Client: The target is bacterial cyclic pyranopterin monophosphate synthase: MSKLTHLDEQGNARMVDVGGKPVTRRTAVATGRIAMSAEALSAIRDGEVPKGDVLAAARIAGIMAAKKVGELIPLCHPLALDSVSIEFAFDDGGLRATATATLDGKTGVEMEALTATSVALLTIYDMAKAIDKAMTIADIRLLSKTGGKSGDWRAPA

The starting minibinder is: SKSKGEIALEILKRFKKIAEILKGSLPLAEDFEKVFRFQMKKHGITDEELIKEYIAQIKEALQ

Backbone model:
């Protein structure tokens, strides 16, 4: 079977060696959702959350977290991302956050996209929890990645 | 208790730290302004010249 890339021959943790890989434009897209009461959703949509503009704060926090992945995930390389963006969509009963991360580099950026998504959703929870403590974060997952030597990947439907 | 001026300065310092982390990233200046202005409003800080000066400092840190 395939060798775990984070282990040496003795089974000890090590960072992945990427020195021989080509520099390419690497892109990853991740998504996740927070379900909430109609009251909380209305308050966010109408800008009436007591703690302030929820989506602006969540975007800042998520992008900040994406730049700190190397500090948070012990075996991830620190990366100088070219861009991170986060889009939000309202649906019946919740909000979906979708993060896109890119860099020109030798490693993928899927952890950066996932972390941006996750921390954006946590920020939504923190800002709206006075209205709805029962909000549920779910469905955090990678949607796609492109630019790796082994080809593009897309999540099953 | 802290004066409004002291509160504004503490908030500015926090936002500048965050902006330094995000230096060179996406055009977040508008998001920073929205969040900073809400914090000023929340604390009853209405001095528009001060608010504009502090937003300019945050945007400089974000560059």
């Amino acid at each position: 079977m395939s060798k775990l890339t984070h282990l040496d021959e003795q089974g000890n943790a090590r960072m992945v060696d990427v020195g021989g890989k080509p520099v390419t434009r690497r892109t990853a897209v991740a998504t996740g959702r927070i379900a909430m009461s109609a009251e909380a959703l209305s308050a966010i949509r109408d800008g009436e959350v007591p703690k302030g503009d929820v989506l602006a704060a969540a975007r800042i926090a998520g992008i900040m977290a994406a730049k700190k992945v190397g500090e948070l995930i012990p075996l991830c390389h620190p990366l100088a991302l070219d861009s991170v963006s986060i889009e939000f969509a309202f649906d019946d009963g919740g909000l979906r956050a979708t993060a896109t991360a890119t860099l020109d580099g030798k490693t993928g950026v899927e952890m950066e996209a996932l972390t941006a998504t996750s921390v954006a959703l946590l920020t939504i929870y923190d800002m709206a929890k006075a209205i709805d403590k029962a909000m549920t974060i779910a469905d955090i997952r990678l949607l796609s990645k492109t630019g790796g030597k082994s080809g593009d990947w897309r999540a099953p439907a | 208790s802290k004066s409004k001026g002291e509160i504004a300065l503490e908030i500015l310092k926090r936002f500048k730290k965050i902006a330094e982390i995000l230096k060179g990233s996406l055009p977040l200046a508008e998001d920073f302004e929205k969040v900073f202005r809400f914090q000023m409003k929340k604390h009853g800080i209405t001095d528009e010249e001060l608010i504009k000066e502090y937003i300019a400092q945050i945007k400089e840190a974000l560059q």

Consultant: Every structure and binding effect here is computed rather than measured, reflecting a prediction model's judgment of the interface.

Client: What does L22→K do to the binder?

Consultant: L22, in the first helix, rests against the target's I63, M64 and K67. With lysine, predicted affinity decreases, so the starting design remains the parent. No reliable pose emerges, probably because a long, positive side chain suits neither the greasy patch nor nearby K67.

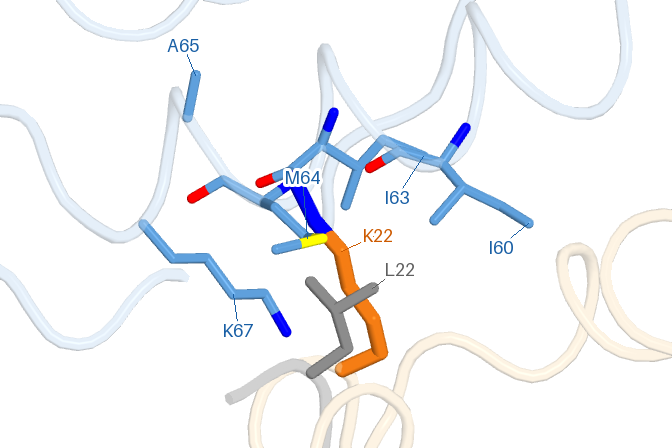
L22→K near I63, M64 and K67, with the old side chain gray, the new one orange and target residues blue. The close-ups each come from a single predicted structure, whose polar contacts are dashed; some don't hold up in repeat predictions, and the text doesn't count them.

Client: How about F38→I?

Consultant: F38, in the second helix, lies against the target loop of P50, K51 and G52. The mutation is predicted to impair binding severely, and the binder's placement becomes uncertain. A branched side chain may be a poor substitute for a flat ring along this loop.

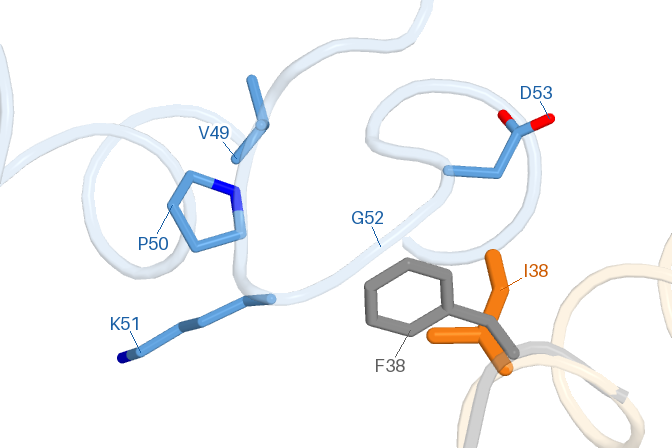
F38→I beside target residues P50, K51 and G52.

Client: And L26→F?

Consultant: L26 begins the second helix and touches the target's V84 and S85. Predicted affinity is essentially unchanged, and the parent stays. Phenylalanine keeps V84 and trades S85 for the target's I63, apparently an even exchange.

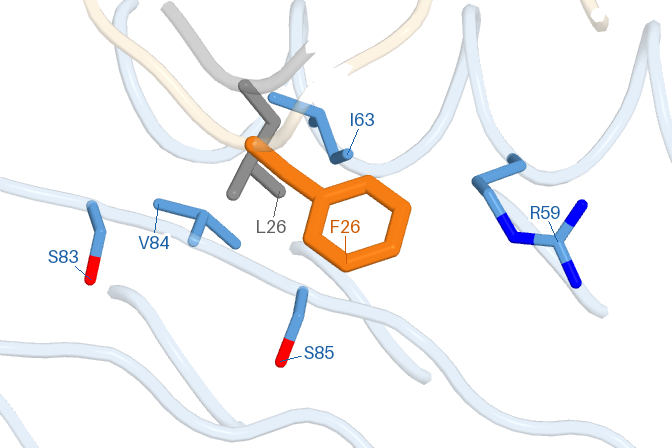
L26→F with the target's I63, V84 and S85.

Client: What happens with D31→T?

Consultant: D31, in the second helix, contacts the target's A56 and I60 and forms a salt bridge with its R59. Predicted affinity decreases sharply. There is no dependable pose to inspect, but losing the negative charge that pairs with R59 is a likely cause.

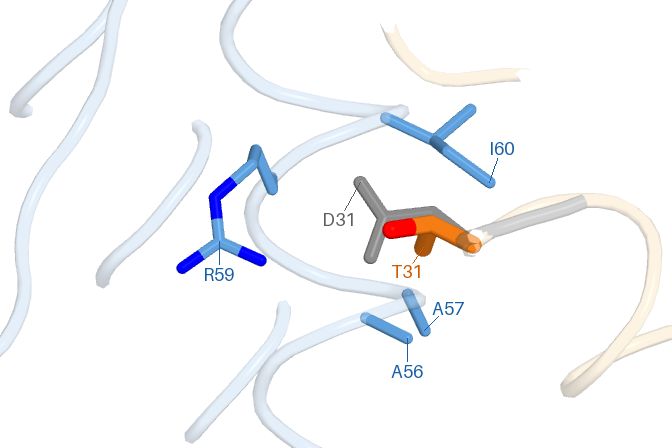
D31→T overlaid on the parent's pose, near target residues A56, R59 and I60.

Client: What about S25→E?

Consultant: S25, in the loop between those helices, hydrogen-bonds to the target's K67. Predicted affinity increases greatly, and this mutant becomes the parent. Glutamate forms a salt bridge with K67 and lies against both it and the target's I63. Its charge and longer reach probably both help.

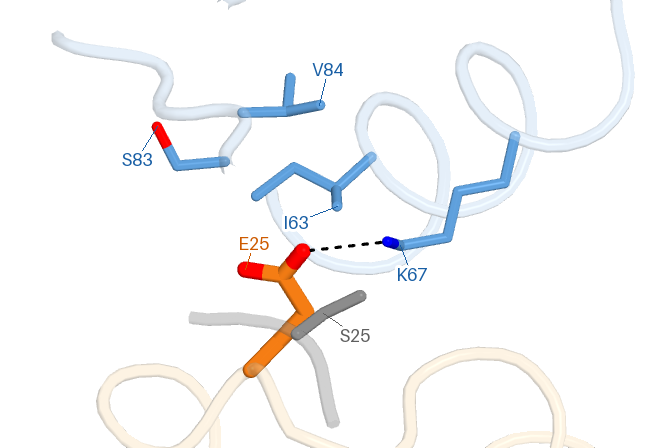
S25→E beside the target's I63 and K67.

Client: How does I18→M fare?

Consultant: I18, in the first helix, leans on the target's M64. Methionine is predicted to improve binding, so it joins E25 in the parent. It touches the same residue, while the binder's K34 loses contact with the target's D53. These contacts don't explain the gain, though a flexible side chain may fit M64 better.

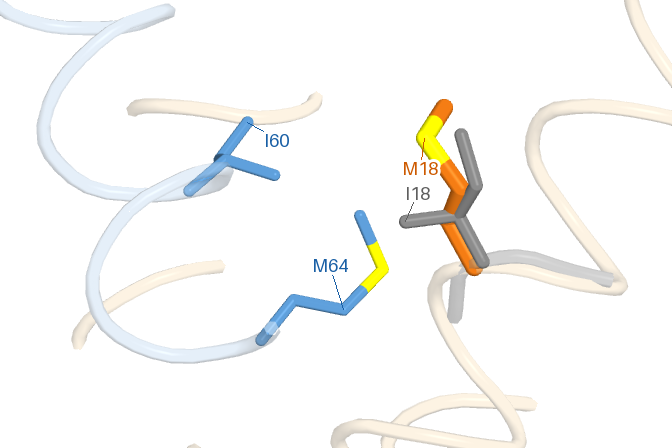
I18→M with target residues I60 and M64.

Client: And F38→D?

Consultant: F38 still covers the target's P50, K51 and G52. Here predicted affinity decreases, so phenylalanine stays. Aspartate keeps only G52 of these but hydrogen-bonds to the backbone of target D53. Elsewhere, binder K34 gains a salt bridge with D53, and binder I21 loses the target's K68. The polar bonds may partly offset the missing ring, in a way isoleucine cannot.

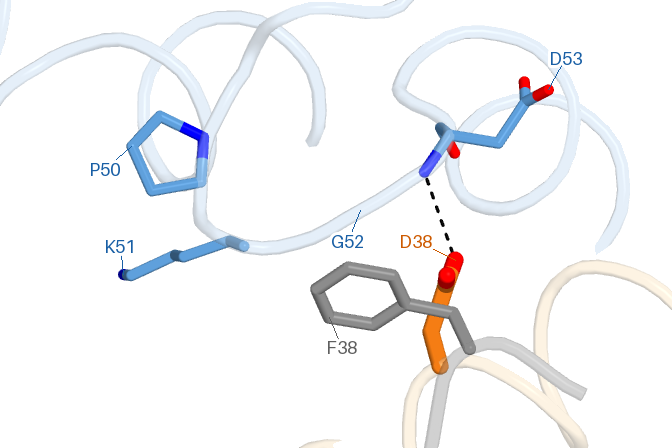
F38→D beside the target's P50, K51, G52 and D53.

Client: What does F32→K do?

Consultant: F32, in the second helix, sits on the target's I60. A large decrease in affinity is predicted, with no convincing bound arrangement. Placing a charge against that hydrophobic side chain is probably costly.

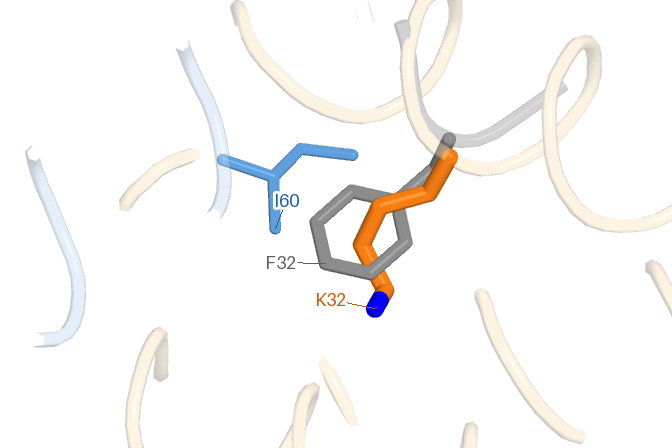
F32→K next to target residue I60.

Client: How about L22→W?

Consultant: The parent's leucine meets I63, M64 and K67 on the target helix. Tryptophan is predicted to impair binding badly. The complex cannot be modelled with confidence, perhaps because the bulky ring has too little room.

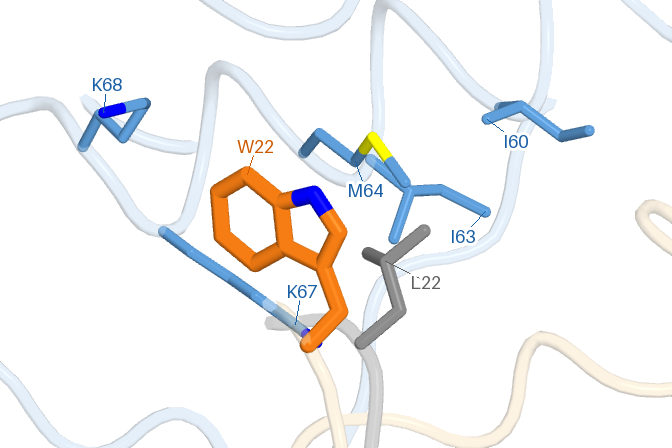
L22→W facing the target's I63, M64 and K67.

Client: And K34→V?

Consultant: K34, in the second helix, now touches just A56 on the target. Predicted affinity decreases steeply, and the pose is unreliable. That modest contact hardly explains it, though a branched, nonpolar residue may be unwelcome near the target's D53.

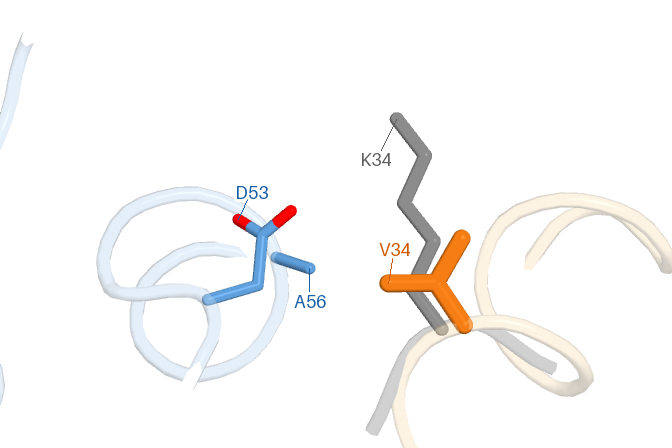
K34→V overlaid on the parent's pose, with target residues D53 and A56.

Client: What comes of V35→G?

Consultant: V35, also in the second helix, nestles against the target's A56 and A57. With glycine, predicted affinity decreases greatly, and no trustworthy pose remains. Removing the side chain probably leaves a gap over these alanines and loosens the binder's helix.

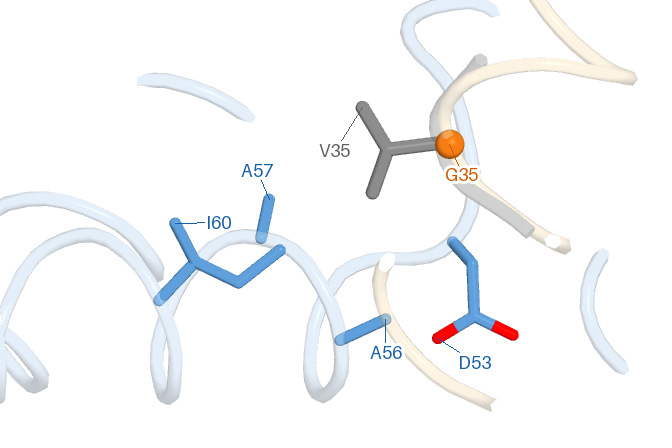
V35→G near the target's A56, A57 and I60.

Client: What about L28→S?

Consultant: L28, early in the second helix, presses against the target's R59 and I63. Serine is predicted to impair binding heavily, leaving the binder's position in doubt. It is presumably too small and polar to cover I63 and the hydrocarbon stretch of R59.

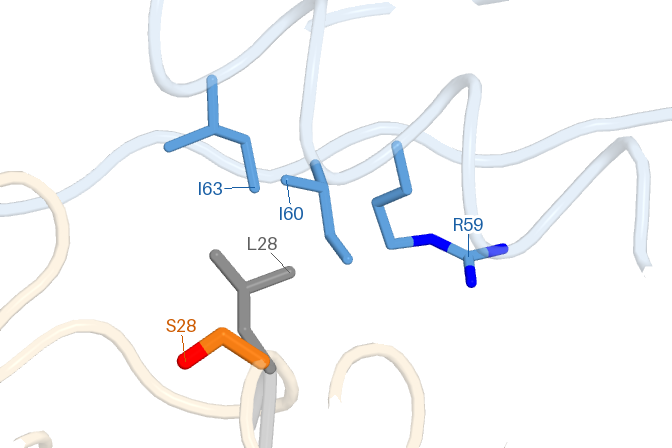
L28→S with target residues R59, I60 and I63.

Client: How does K34→N compare with the parent?

Consultant: The lysine contacts the target's A56. Predicted affinity holds about level, and K34 is retained. Asparagine gives up A56 for a hydrogen bond to the target's D53. Taken with valine, this suggests that polarity matters more here than positive charge.

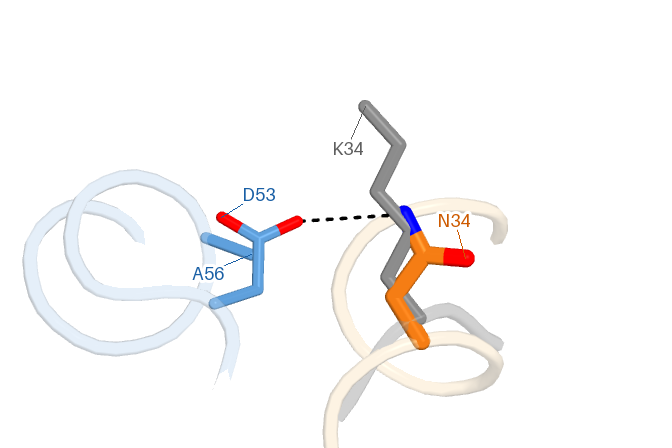
K34→N beside the target's D53 and A56.

Client: And L22→M?

Consultant: Again the leucine's partners are the target's I63, M64 and K67. Predicted affinity decreases by a wide margin. Methionine keeps them all and adds the target's I60, so the contacts offer no clear explanation. Its extra length may crowd the site.

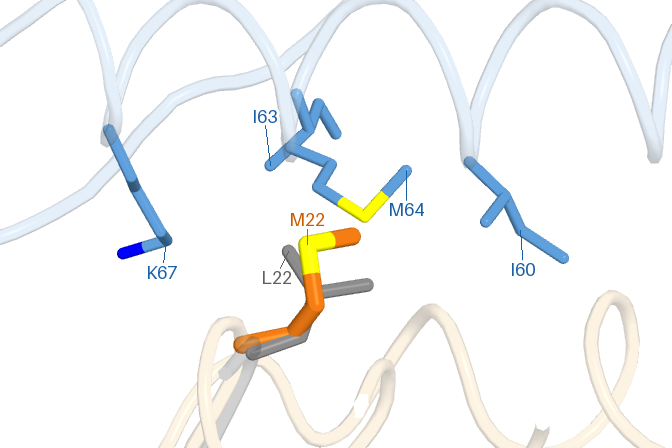
L22→M among target residues I60, I63, M64 and K67.

Client: What happens with F32→S?

Consultant: This replaces the ring lying on the target's I60. The mutation is predicted to impair binding, so F32 stays. Serine only grazes I60, and binder L22 loses contact with target K67. As with lysine, the likely problem is lost hydrophobic cover, here without the added cost of a charge.

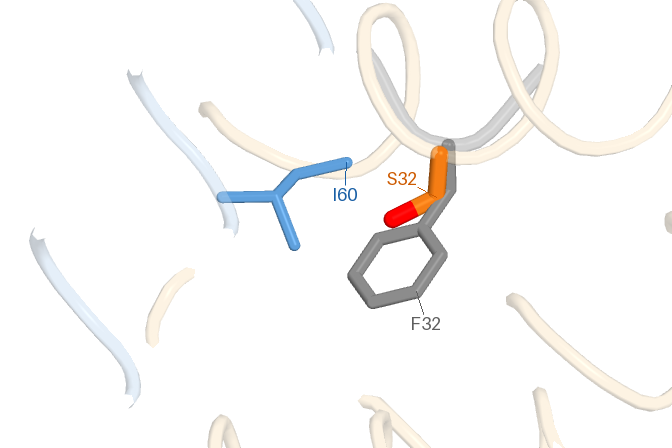
F32→S beside the target's I60.

Client: How about L22→T?

Consultant: L22 sits against the target's I63, M64 and K67. Predicted affinity increases, and the mutation is carried forward. Threonine keeps I63 and M64 but releases K67, while binder E25 gains contact with the target's S83 and a hydrogen bond to its V84 backbone. A shorter residue may let the binder's loop settle closer, which would also fit the results for the longer lysine, methionine and tryptophan.

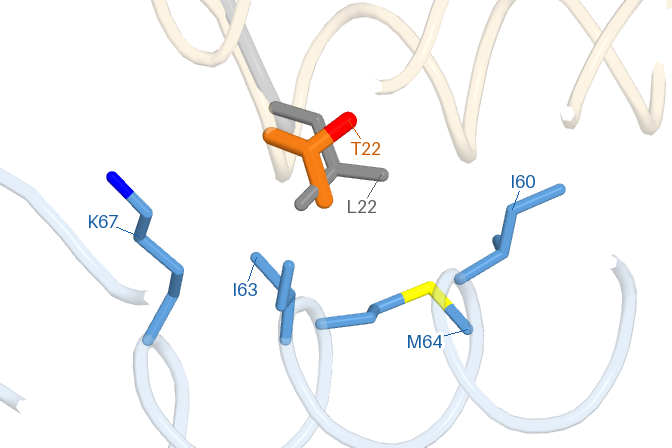
L22→T with target residues I63, M64 and K67.

Client: Which design comes out best overall?

Consultant: It carries I18→M + L22→T + S25→E, with a confidently modelled interface and much higher predicted affinity than the start: SKSKGEIALEILKRFKKMAEITKGELPLAEDFEKVFRFQMKKHGITDEELIKEYIAQIKEALQ

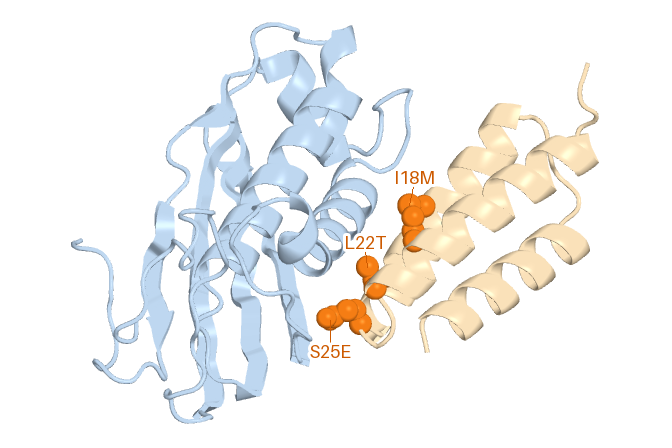
The final complex, with the target pale blue, the binder pale orange and the side chains from I18→M + L22→T + S25→E as orange spheres.

Client: So what does this target want from a binder?

Consultant: The predictions favor hydrophobic cover along the target helix from A56 to M64, with acidic partners for its basic residues. On the binder, that means L28, F32 and V35 over the nonpolar surface, M18 and I21 against target M64, D31 paired with target R59, and E25 paired with target K67. An aromatic ring at binder position 38 suits the target's P50 to G52 loop.

They also favor a compact residue such as threonine at binder position 22 and a polar one at 34, while 26 accepts leucine or phenylalanine. They argue against long or bulky side chains at 22, valine at 34, losing the acid at 31, polar replacements at 28 or 32, glycine at 35, and giving up the ring at 38.